Substitutions in a nanobody designed against a Tsi6 domain-containing protein

Target sequence: MIKLNNLSTDLKHVTVEYLDIVNYEIARENICGYIFLLSRLSKDAEPTEKMQMESKVQDLIYYRDNLQIEDKDNIQKVLNTLIPEYQAEQNNQTAKKN

Starting nanobody sequence: QVQLVESGGGLVQTGGSLRLSCAASGRTFLIQRIGWFRQAPGKEREFVSSIEIILETTFYANSVKGRFTISRDNAKNTVYLQMNSLKAEDTAVYYCAAAPSLRGPPDPPESYGYWGQGTQVTVSS

Predicted starting complex, target first:
Amino acid sequence: MIKLNNLSTDLKHVTVEYLDIVNYEIARENICGYIFLLSRLSKDAEPTEKMQMESKVQDLIYYRDNLQIEDKDNIQKVLNTLIPEYQAEQNNQTAKKN
Amino acid sequence: QVQLVESGGGLVQTGGSLRLSCAASGRTFLIQRIGWFRQAPGKEREFVSSIEIILETTFYANSVKGRFTISRDNAKNTVYLQMNSLKAEDTAVYYCAAAPSLRGPPDPPESYGYWGQGTQVTVSS
Repeated sequence: MIKLNNLSTDLKHVTVEYLDIVNYEIARENICGYIFLLSRLSKDAEPTEKMQMESKVQDLIYYRDNLQIEDKDNIQKVLNTLIPEYQAEQNNQTAKKN
Repeated sequence: QVQLVESGGGLVQTGGSLRLSCAASGRTFLIQRIGWFRQAPGKEREFVSSIEIILETTFYANSVKGRFTISRDNAKNTVYLQMNSLKAEDTAVYYCAAAPSLRGPPDPPESYGYWGQGTQVTVSS
């Protein structure tokens, strides 16, 4: 009885579905891409903006290193907010080249 | 690099509600936190509320907890402050501010690098 209750509690906290794994990997991959983009852009940025980009890179590294696969809410926030921001900046850089 | 424009201030009676907006433009990807501050005549600028842009973690001054709600509309680059149960002591100029980093604390004005012009909120009996 007591062991079954412990197992039930563990199952409530550990369930990870295939889509959760995919979303986690997409989130991490895009965070890494954004870190790389901002690191590259900061090399040519004015001093104040360079510092702001470098600060954001540190925040992105923190997100990458601390994002847990079980934290569906934070993964969704990365997907819904951070990734579109990253894509917009990628598109902005492509438009400048055109 | 970043421009912030507040709107939604005005005159309201005690117990009333008001919603402030802070629209961000320019290089908004440099913004990690948006905060609301207020300043009454003869007083220092005081922290009201803040929201982290990516994870949307919120912070509130004790004097406004339960009455004010900060939220964000990602599609519009706009942060809102819903103010309910307004009191005379809420009368102030309200400023939105943007911080480029999460490494500083959310409540001192020194954590913020960009500031709006302010919008007046007046609560009358």

The site lies on the target's helices. The nanobody's CDR1 loop meets a mixed patch that includes target Leu38, Met53, Lys56, Glu85 and Glu89. CDR2 sits against target Tyr63, Asn74, Lys77 and Leu82, while CDR3 follows target Gln52, Ser55 and Asp59. Both chains are numbered sequentially, without an antibody numbering scheme.

All structures and binding effects described here are predictions, and nothing has been measured. Every substitution is in the binder, and each trial is compared with the parent, the best design up to that point.

Trial 1 combines Phe29→His, Ile53→Leu and Ile54→Val. Phe29 rests against target Leu38, Met53, Glu85 and Glu89, with a backbone hydrogen bond to Lys56. Ile53 grazes target Thr81, and Ile54 contacts Tyr63 and Leu82. The variant ranks far worse and has no reliable pose. Polar histidine may suit the Leu38 and Met53 patch poorly, but the substitutions cannot be separated.

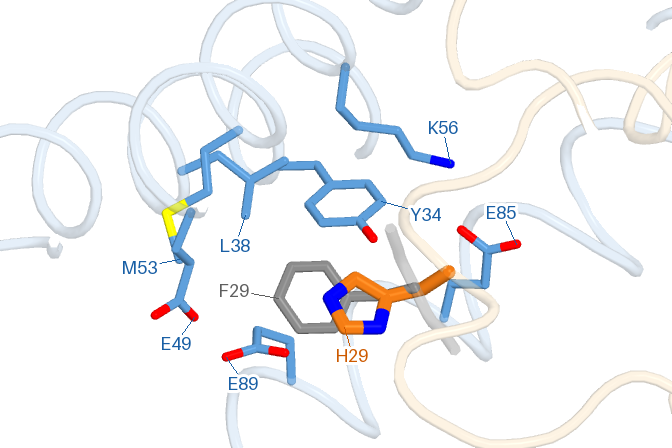
Phe29→His near target Leu38, Met53, Glu85 and Glu89, with the old side chain gray, the new one orange and target residues blue. Each close-up shows one of several predicted models, with close polar atoms joined by dashes; the text counts only contacts that most of the models share.

Trial 2 makes Glu52→Asp, shortening a CDR2 residue that has no stable contact with the target. This is predicted to be deleterious, and the binder can no longer be placed with confidence. The contacts offer no explanation.

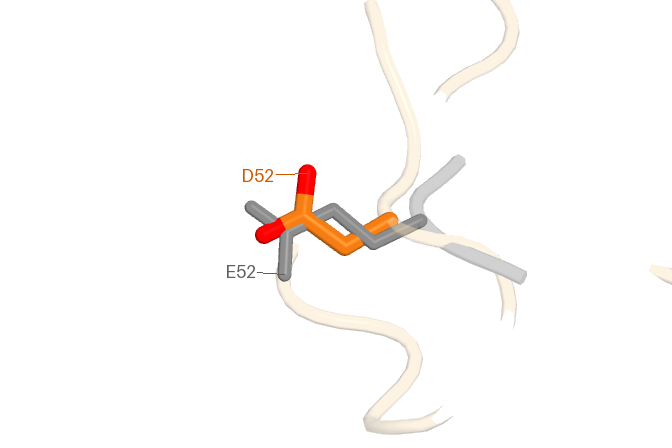
Glu52→Asp, with no target residue close enough to be drawn.

Trial 3 tests Phe29→Glu alone, replacing the ring that lies against target Leu38, Met53, Glu85 and Glu89. The predicted effect is strongly negative, with no dependable pose. A carboxylate probably fits badly for two reasons: it offers little to the hydrophobic residues, and it brings negative charge close to the target's glutamates.

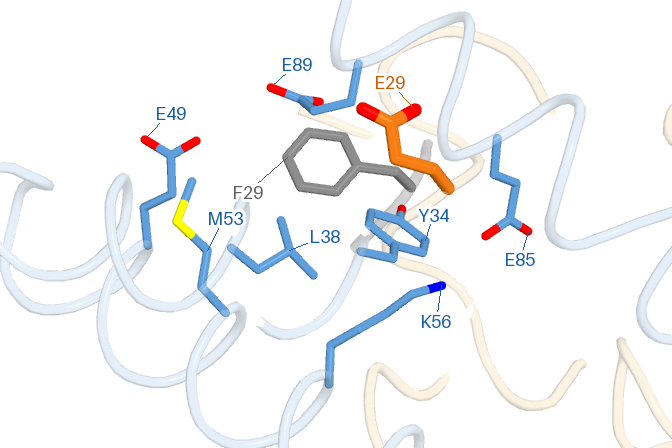
Phe29→Glu among target Leu38, Met53, Lys56, Glu85 and Glu89.

Trial 4 brings together Leu55→Pro, Glu56→Asp and Pro100→Phe. Leu55 contacts target Tyr63 and Asn74 and hydrogen-bonds through its backbone to Lys77, which Glu56 only brushes. Pro100 lies on target Gln52. The combination is predicted to be beneficial and becomes the parent.

Binder Pro55 keeps only the Tyr63 contact, but Asp56 forms a salt bridge with target Lys77. Phe100 stays on Gln52 and adds a backbone hydrogen bond to Ser55. Elsewhere, binder Leu30 reaches target Met53, and Tyr114 loses its hydrogen bond to Gln52. The new polar contacts may outweigh the losses, though no single substitution can take the credit.

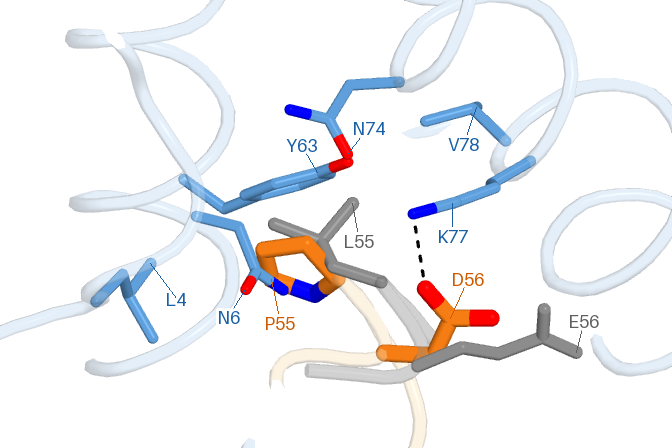
Leu55→Pro and Glu56→Asp near target Tyr63, Asn74 and Lys77.

Trial 5 makes Gln32→Glu, Phe59→His and Phe100→Leu. Gln32 leans on target Lys56, Phe59 has no lasting target contact, and Phe100 engages Gln52 and Ser55. The variant scores far below the parent, and its placement is uncertain. An acid beside a lysine looks attractive, but any benefit from that pairing is not enough here, and the cause of the drop is unresolved.

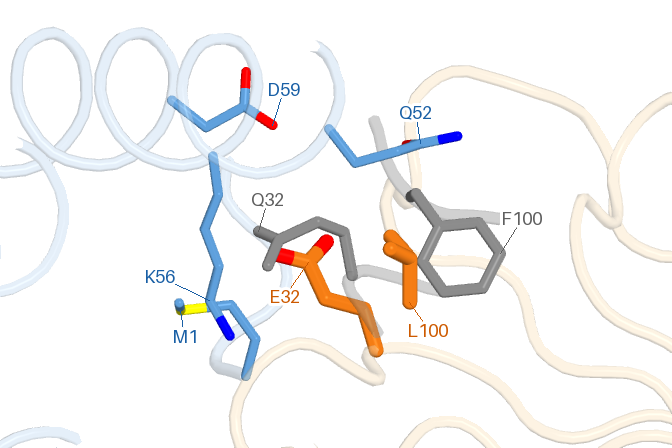
Gln32→Glu and Phe100→Leu near target Gln52, Lys56 and Asp59.

Trial 6 combines Arg27→Tyr, Phe29→His, Glu52→Arg and Gly104→Val. Arg27 forms salt bridges with target Glu49 and Glu89, and Phe29 contacts Leu38, Glu85, Glu89 and Lys56. Glu52 and Gly104 make no steady contact. The set is predicted to be severely damaging.

The pose shifts. Binder Tyr27 and His29 both hydrogen-bond to target Glu89, but the salt bridges disappear, position 29 leaves Leu38, and Leu30 comes away from Gln52 and Met53. Arg52 and Val104 remain off the target. The new hydrogen bonds seem a poor exchange for CDR1's charge pairing and hydrophobic contacts.

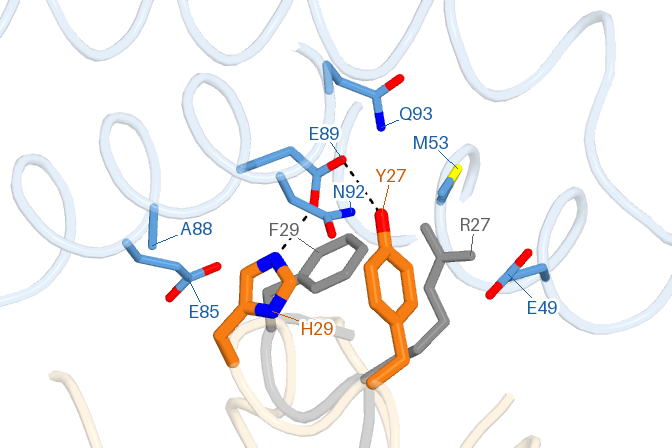
Phe29→His and Arg27→Tyr near target Glu49, Met53, Ala88 and Glu89.

Trial 7 makes Pro55→Leu, restoring the starting residue where proline touches only target Tyr63. It ranks better and is carried forward. Leu55 regains target Asn74 and the backbone hydrogen bond to Lys77, and binder Leu102 settles against Tyr63. The longer hydrophobic side chain probably covers this surface more fully, which suggests that trial 4 gained despite its proline.

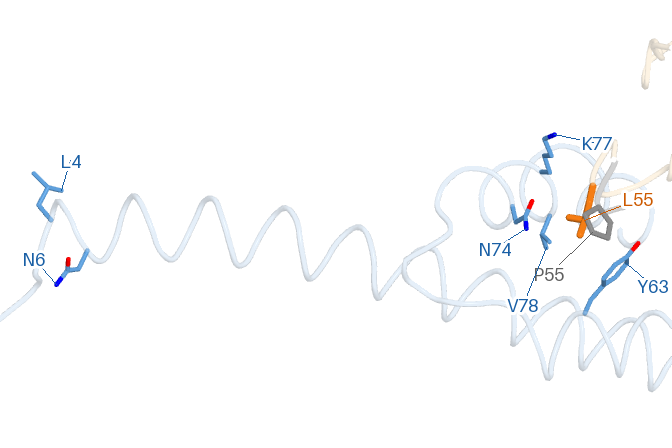
Pro55→Leu beside target Tyr63, Asn74, Lys77 and Val78.

Trial 8 introduces Leu30→Ile, Asp56→Phe, Ser101→Ala and Arg103→Ile. Leu30 contacts target Glu49, Gln52 and Met53, while Asp56 now only skims Lys77. Ser101 and Arg103 hydrogen-bond to target Ser55, and Arg103 also lies along Gln58 and forms a salt bridge with Asp59. The variant ranks far worse, without a credible pose. Stripping polar groups from CDR3 is a plausible cause, although the other substitutions may contribute.

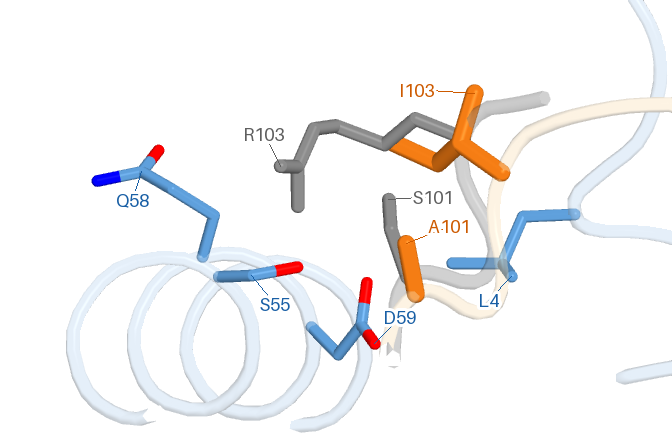
Arg103→Ile and Ser101→Ala near target Ser55, Gln58 and Asp59.

Trial 9 makes Leu102→Val. The leucine sits against target Asp59 and Tyr63, with a backbone hydrogen bond to Asp59. The predicted effect is positive, and this variant becomes the parent.

Val102 keeps the same contacts. Around it, binder Ser101 switches its hydrogen bond from target Ser55 to Asp59, Phe29 regains Met53, and Asp56 moves against Lys77, while Leu55 loses its backbone bond to that lysine. The compact, beta-branched valine may let CDR3 seat more comfortably on Asp59.

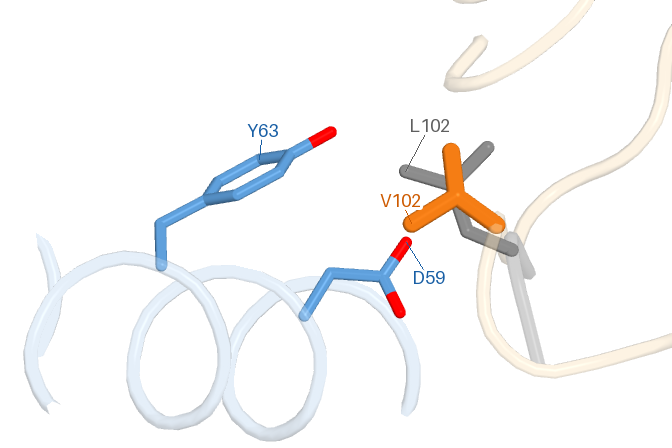
Leu102→Val beside target Asp59 and Tyr63.

Trial 10 combines Phe29→His, Ile54→Val, Phe100→Leu and Ser101→His. Phe29 occupies the patch around target Leu38 and Met53, and Ile54 contacts Tyr63 and Leu82. Phe100 engages target Gln52 and Ser55, and Ser101 hydrogen-bonds to Asp59. The result scores far below the parent, with no trustworthy pose. Histidine at 29 again accompanies a large drop, but with all three loops altered it is only a suspect.

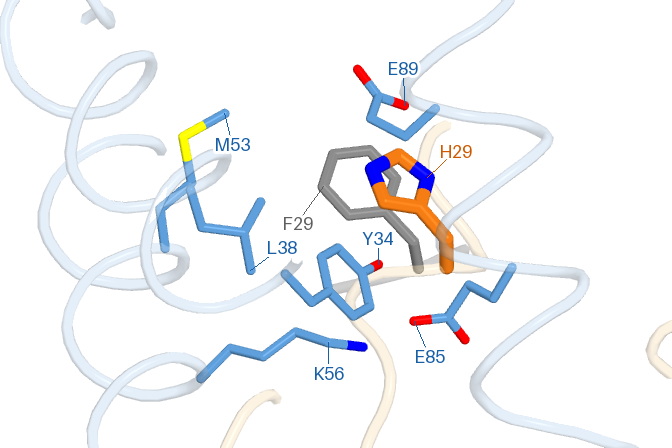
Phe29→His near target Leu38, Met53 and Glu85, with the variant overlaid on the parent's pose.

Trial 11 makes Phe29→Leu, Leu55→Ala and Val102→Ile. Phe29 spans target Leu38, Met53, Glu85 and Glu89, Leu55 contacts Tyr63 and Asn74, and Val102 meets Asp59 and Tyr63. Together they are predicted to be highly deleterious.

Leu29 retains only target Glu85 and the backbone bond to Lys56, and Ala55 hardly reaches the target. Ile102 keeps its contacts and adds Tyr62, while binder Asp56 loses its salt bridge to Lys77. Shrinking two hydrophobic side chains at once probably leaves too little of the target covered.

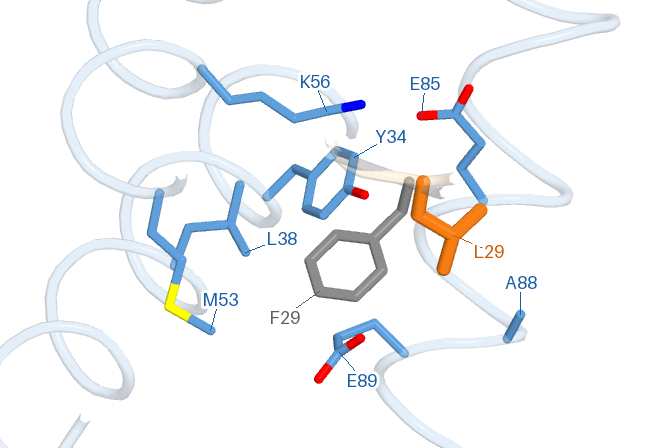
Phe29→Leu among target Leu38, Met53, Lys56, Glu85 and Glu89.

Trial 12 alters CDR2 with Glu52→Asp, Ile53→His, Ile54→Val and Asp56→Glu. Glu52 just brushes target Tyr63, and Ile53 does the same at Thr81. Ile54 contacts target Tyr63 and Leu82, and Asp56 forms a salt bridge with Lys77. The set is predicted to be advantageous and becomes the parent.

His53 rests on target Thr81 and hydrogen-bonds to Glu85, and Val54 adds Val78 to its contacts. Asp52 stays off the target. Glu56 gives up the salt bridge, Leu55 recovers its backbone bond to Lys77, and Phe29 loses Met53 and Glu89. Histidine's pairing with the glutamate is a plausible source of the gain, though it is not isolated. Asp52, unfavorable alone in trial 2, is accommodated in this setting.

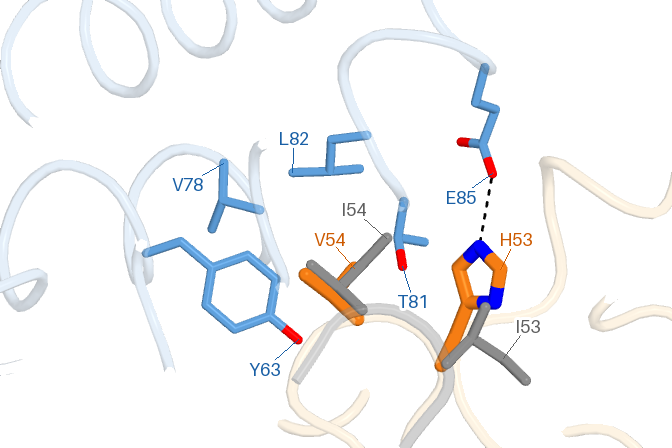
Ile54→Val and Ile53→His near target Tyr63, Val78, Thr81, Leu82 and Glu85.

Trial 13 makes Val54→Ile, where valine contacts target Tyr63, Val78 and Leu82. It is predicted to be neutral, so the parent stays. Ile54 keeps Tyr63 and Leu82 but not Val78, and binder His53 slips off Thr81. Either beta-branched residue appears to suit this hydrophobic patch, so valine is unlikely to explain the gain in trial 12.

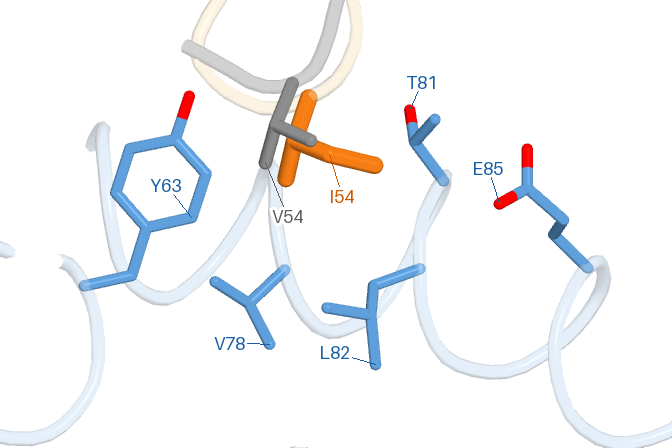
Val54→Ile beside target Tyr63, Val78 and Leu82.

Trial 14 combines Leu30→Phe, Val54→Leu and Tyr114→Trp. Leu30 contacts target Glu49, Gln52 and Met53, Val54 meets Tyr63, Val78 and Leu82, and Tyr114 grazes Thr48 and Gln52. The variant ranks far worse.

Phe30 keeps the same partners, Leu54 trades target Val78 for Thr81, and Trp114 only skims Gln52. Binder Arg27 no longer lies against target Glu49, and His53 comes off Thr81, though Glu56 gains a salt bridge to Lys77. The added bulk may displace neighbors, but these modest changes do not explain so large a drop.

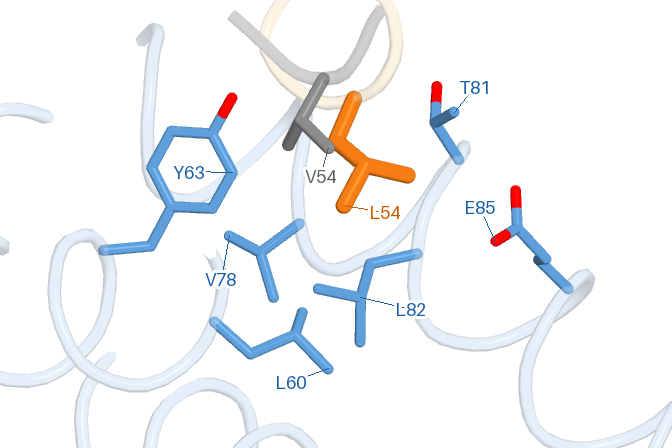
Val54→Leu near target Tyr63, Val78, Thr81 and Leu82.

Trial 15 makes Leu55→Phe. The leucine contacts target Tyr63 and Asn74, with a backbone hydrogen bond to Lys77. The substitution is predicted to be tolerated, ranking about level with the parent, which is retained. Phe55 keeps those contacts and extends to target Leu67 and Val78. Binder Gln32 gains a hydrogen bond to Tyr63, while His53 loses its contact with Thr81. There seems to be room for a ring, but the wider coverage brings no net gain.

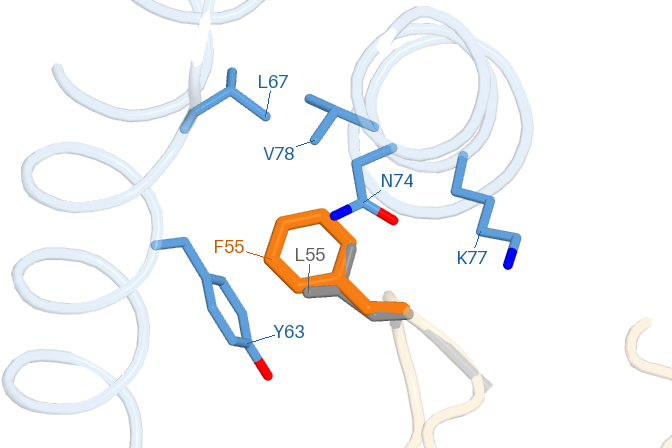
Leu55→Phe among target Tyr63, Leu67, Asn74, Lys77 and Val78.

Trial 16 tests Phe29→Leu alone. In this parent, Phe29 contacts target Leu38 and Glu85 and hydrogen-bonds through its backbone to Lys56. The variant scores about the same, and the parent is unchanged. Leu29 loses Leu38 but keeps the rest, so a hydrophobic side chain may suffice without a ring. This points toward Ala55 or Ile102 as the problem in trial 11, although that parent was different.

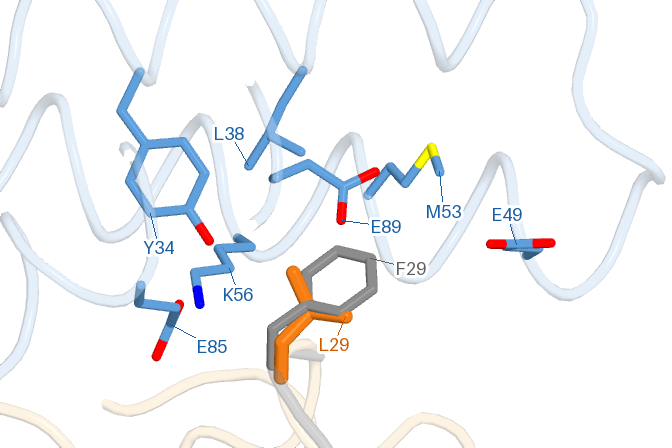
Phe29→Leu near target Leu38, Lys56 and Glu85.

Trial 17 makes Phe29→Arg, His53→Gln and Ser101→Lys. Phe29 contacts target Leu38, Glu85 and Lys56, His53 engages Thr81 and Glu85, and Ser101 hydrogen-bonds to Asp59. The predicted effect is strongly negative, and no convincing pose emerges. Both new positive charges replace residues next to target acids, but their long side chains may not fit there. The loss of histidine could also contribute.

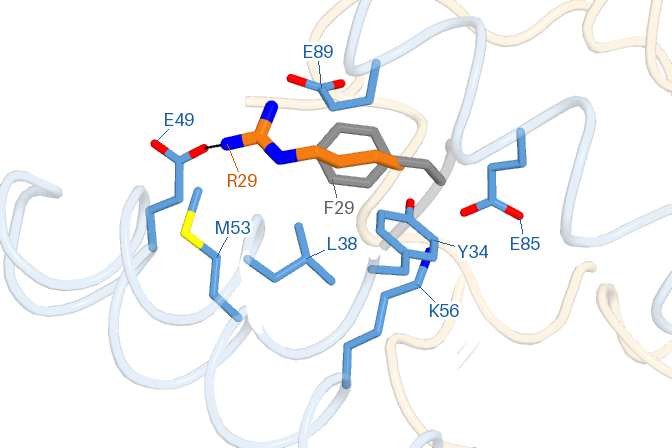
Phe29→Arg near target Leu38, Lys56, Glu85 and Glu89.

Trial 18 makes Val102→Arg, replacing a residue that rests on target Tyr63 and hydrogen-bonds through its backbone to Asp59. It is predicted to be deleterious and is not kept.

Arg102 forms a salt bridge with target Asp59 and reaches Tyr62, but loses both Tyr63 and the backbone bond. Binder Ser101 also loses its hydrogen bond to Asp59, and Arg103 no longer lies against that residue. The new charge pair probably disrupts a better arrangement already built around the aspartate.

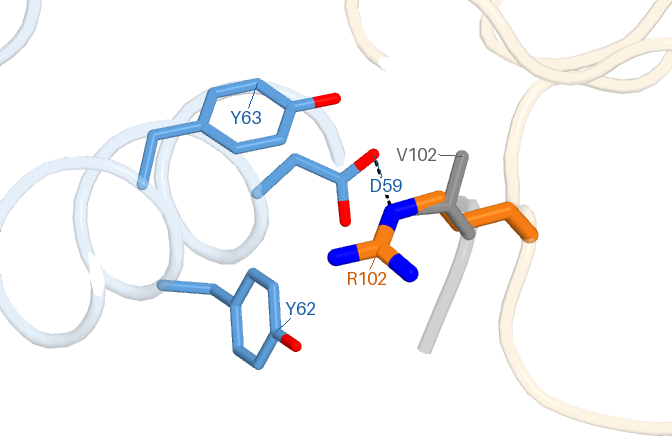
Val102→Arg beside target Asp59, Tyr62 and Tyr63.

The best design overall comes from trial 12. It ranks far better than the starting nanobody and has a confidently predicted interface. It carries Glu52→Asp, Ile53→His, Ile54→Val, Pro100→Phe and Leu102→Val, with positions 55 and 56 back at their starting residues.

Final sequence: QVQLVESGGGLVQTGGSLRLSCAASGRTFLIQRIGWFRQAPGKEREFVSSIDHVLETTFYANSVKGRFTISRDNAKNTVYLQMNSLKAEDTAVYYCAAAFSVRGPPDPPESYGYWGQGTQVTVSS

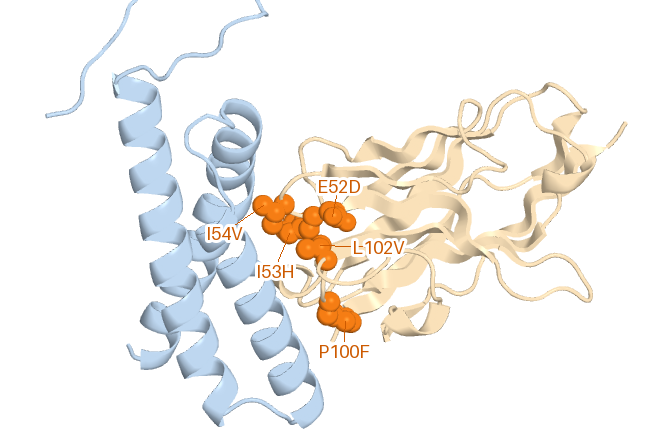
The whole final complex, with the target pale blue, the binder pale orange and the side chains that differ from the start as orange spheres.

Against this target, the predictions favor hydrophobic side chains of suitable size, flanked by well-placed polar contacts. In CDR1, binder position 29 takes phenylalanine or leucine beside target Glu85 and Lys56. Arg27 pairs with target Glu49, and Leu30 covers Gln52 and Met53, although neither is varied alone.

In CDR2, the predictions favor valine or isoleucine at 54 against target Tyr63 and Leu82, and leucine or phenylalanine at 55 against Tyr63 and Asn74. His53 supplies a hydrogen bond to target Glu85, while a salt bridge from position 56 to Lys77 appears dispensable. In CDR3, compact Val102 is preferred against target Tyr63, with its backbone, Ser101 and Arg103 all engaging Asp59. Phe100, on target Gln52, belongs to a favorable combination.

The clearest choices to avoid are glutamate at 29, proline at 55 and arginine at 102. Histidine or arginine at 29, alanine at 55 and replacements of Ser101 or Arg103 are also suspect, though they appear only alongside other substitutions. An added salt bridge is not expected to improve binding when it costs the packing and hydrogen bonds around it.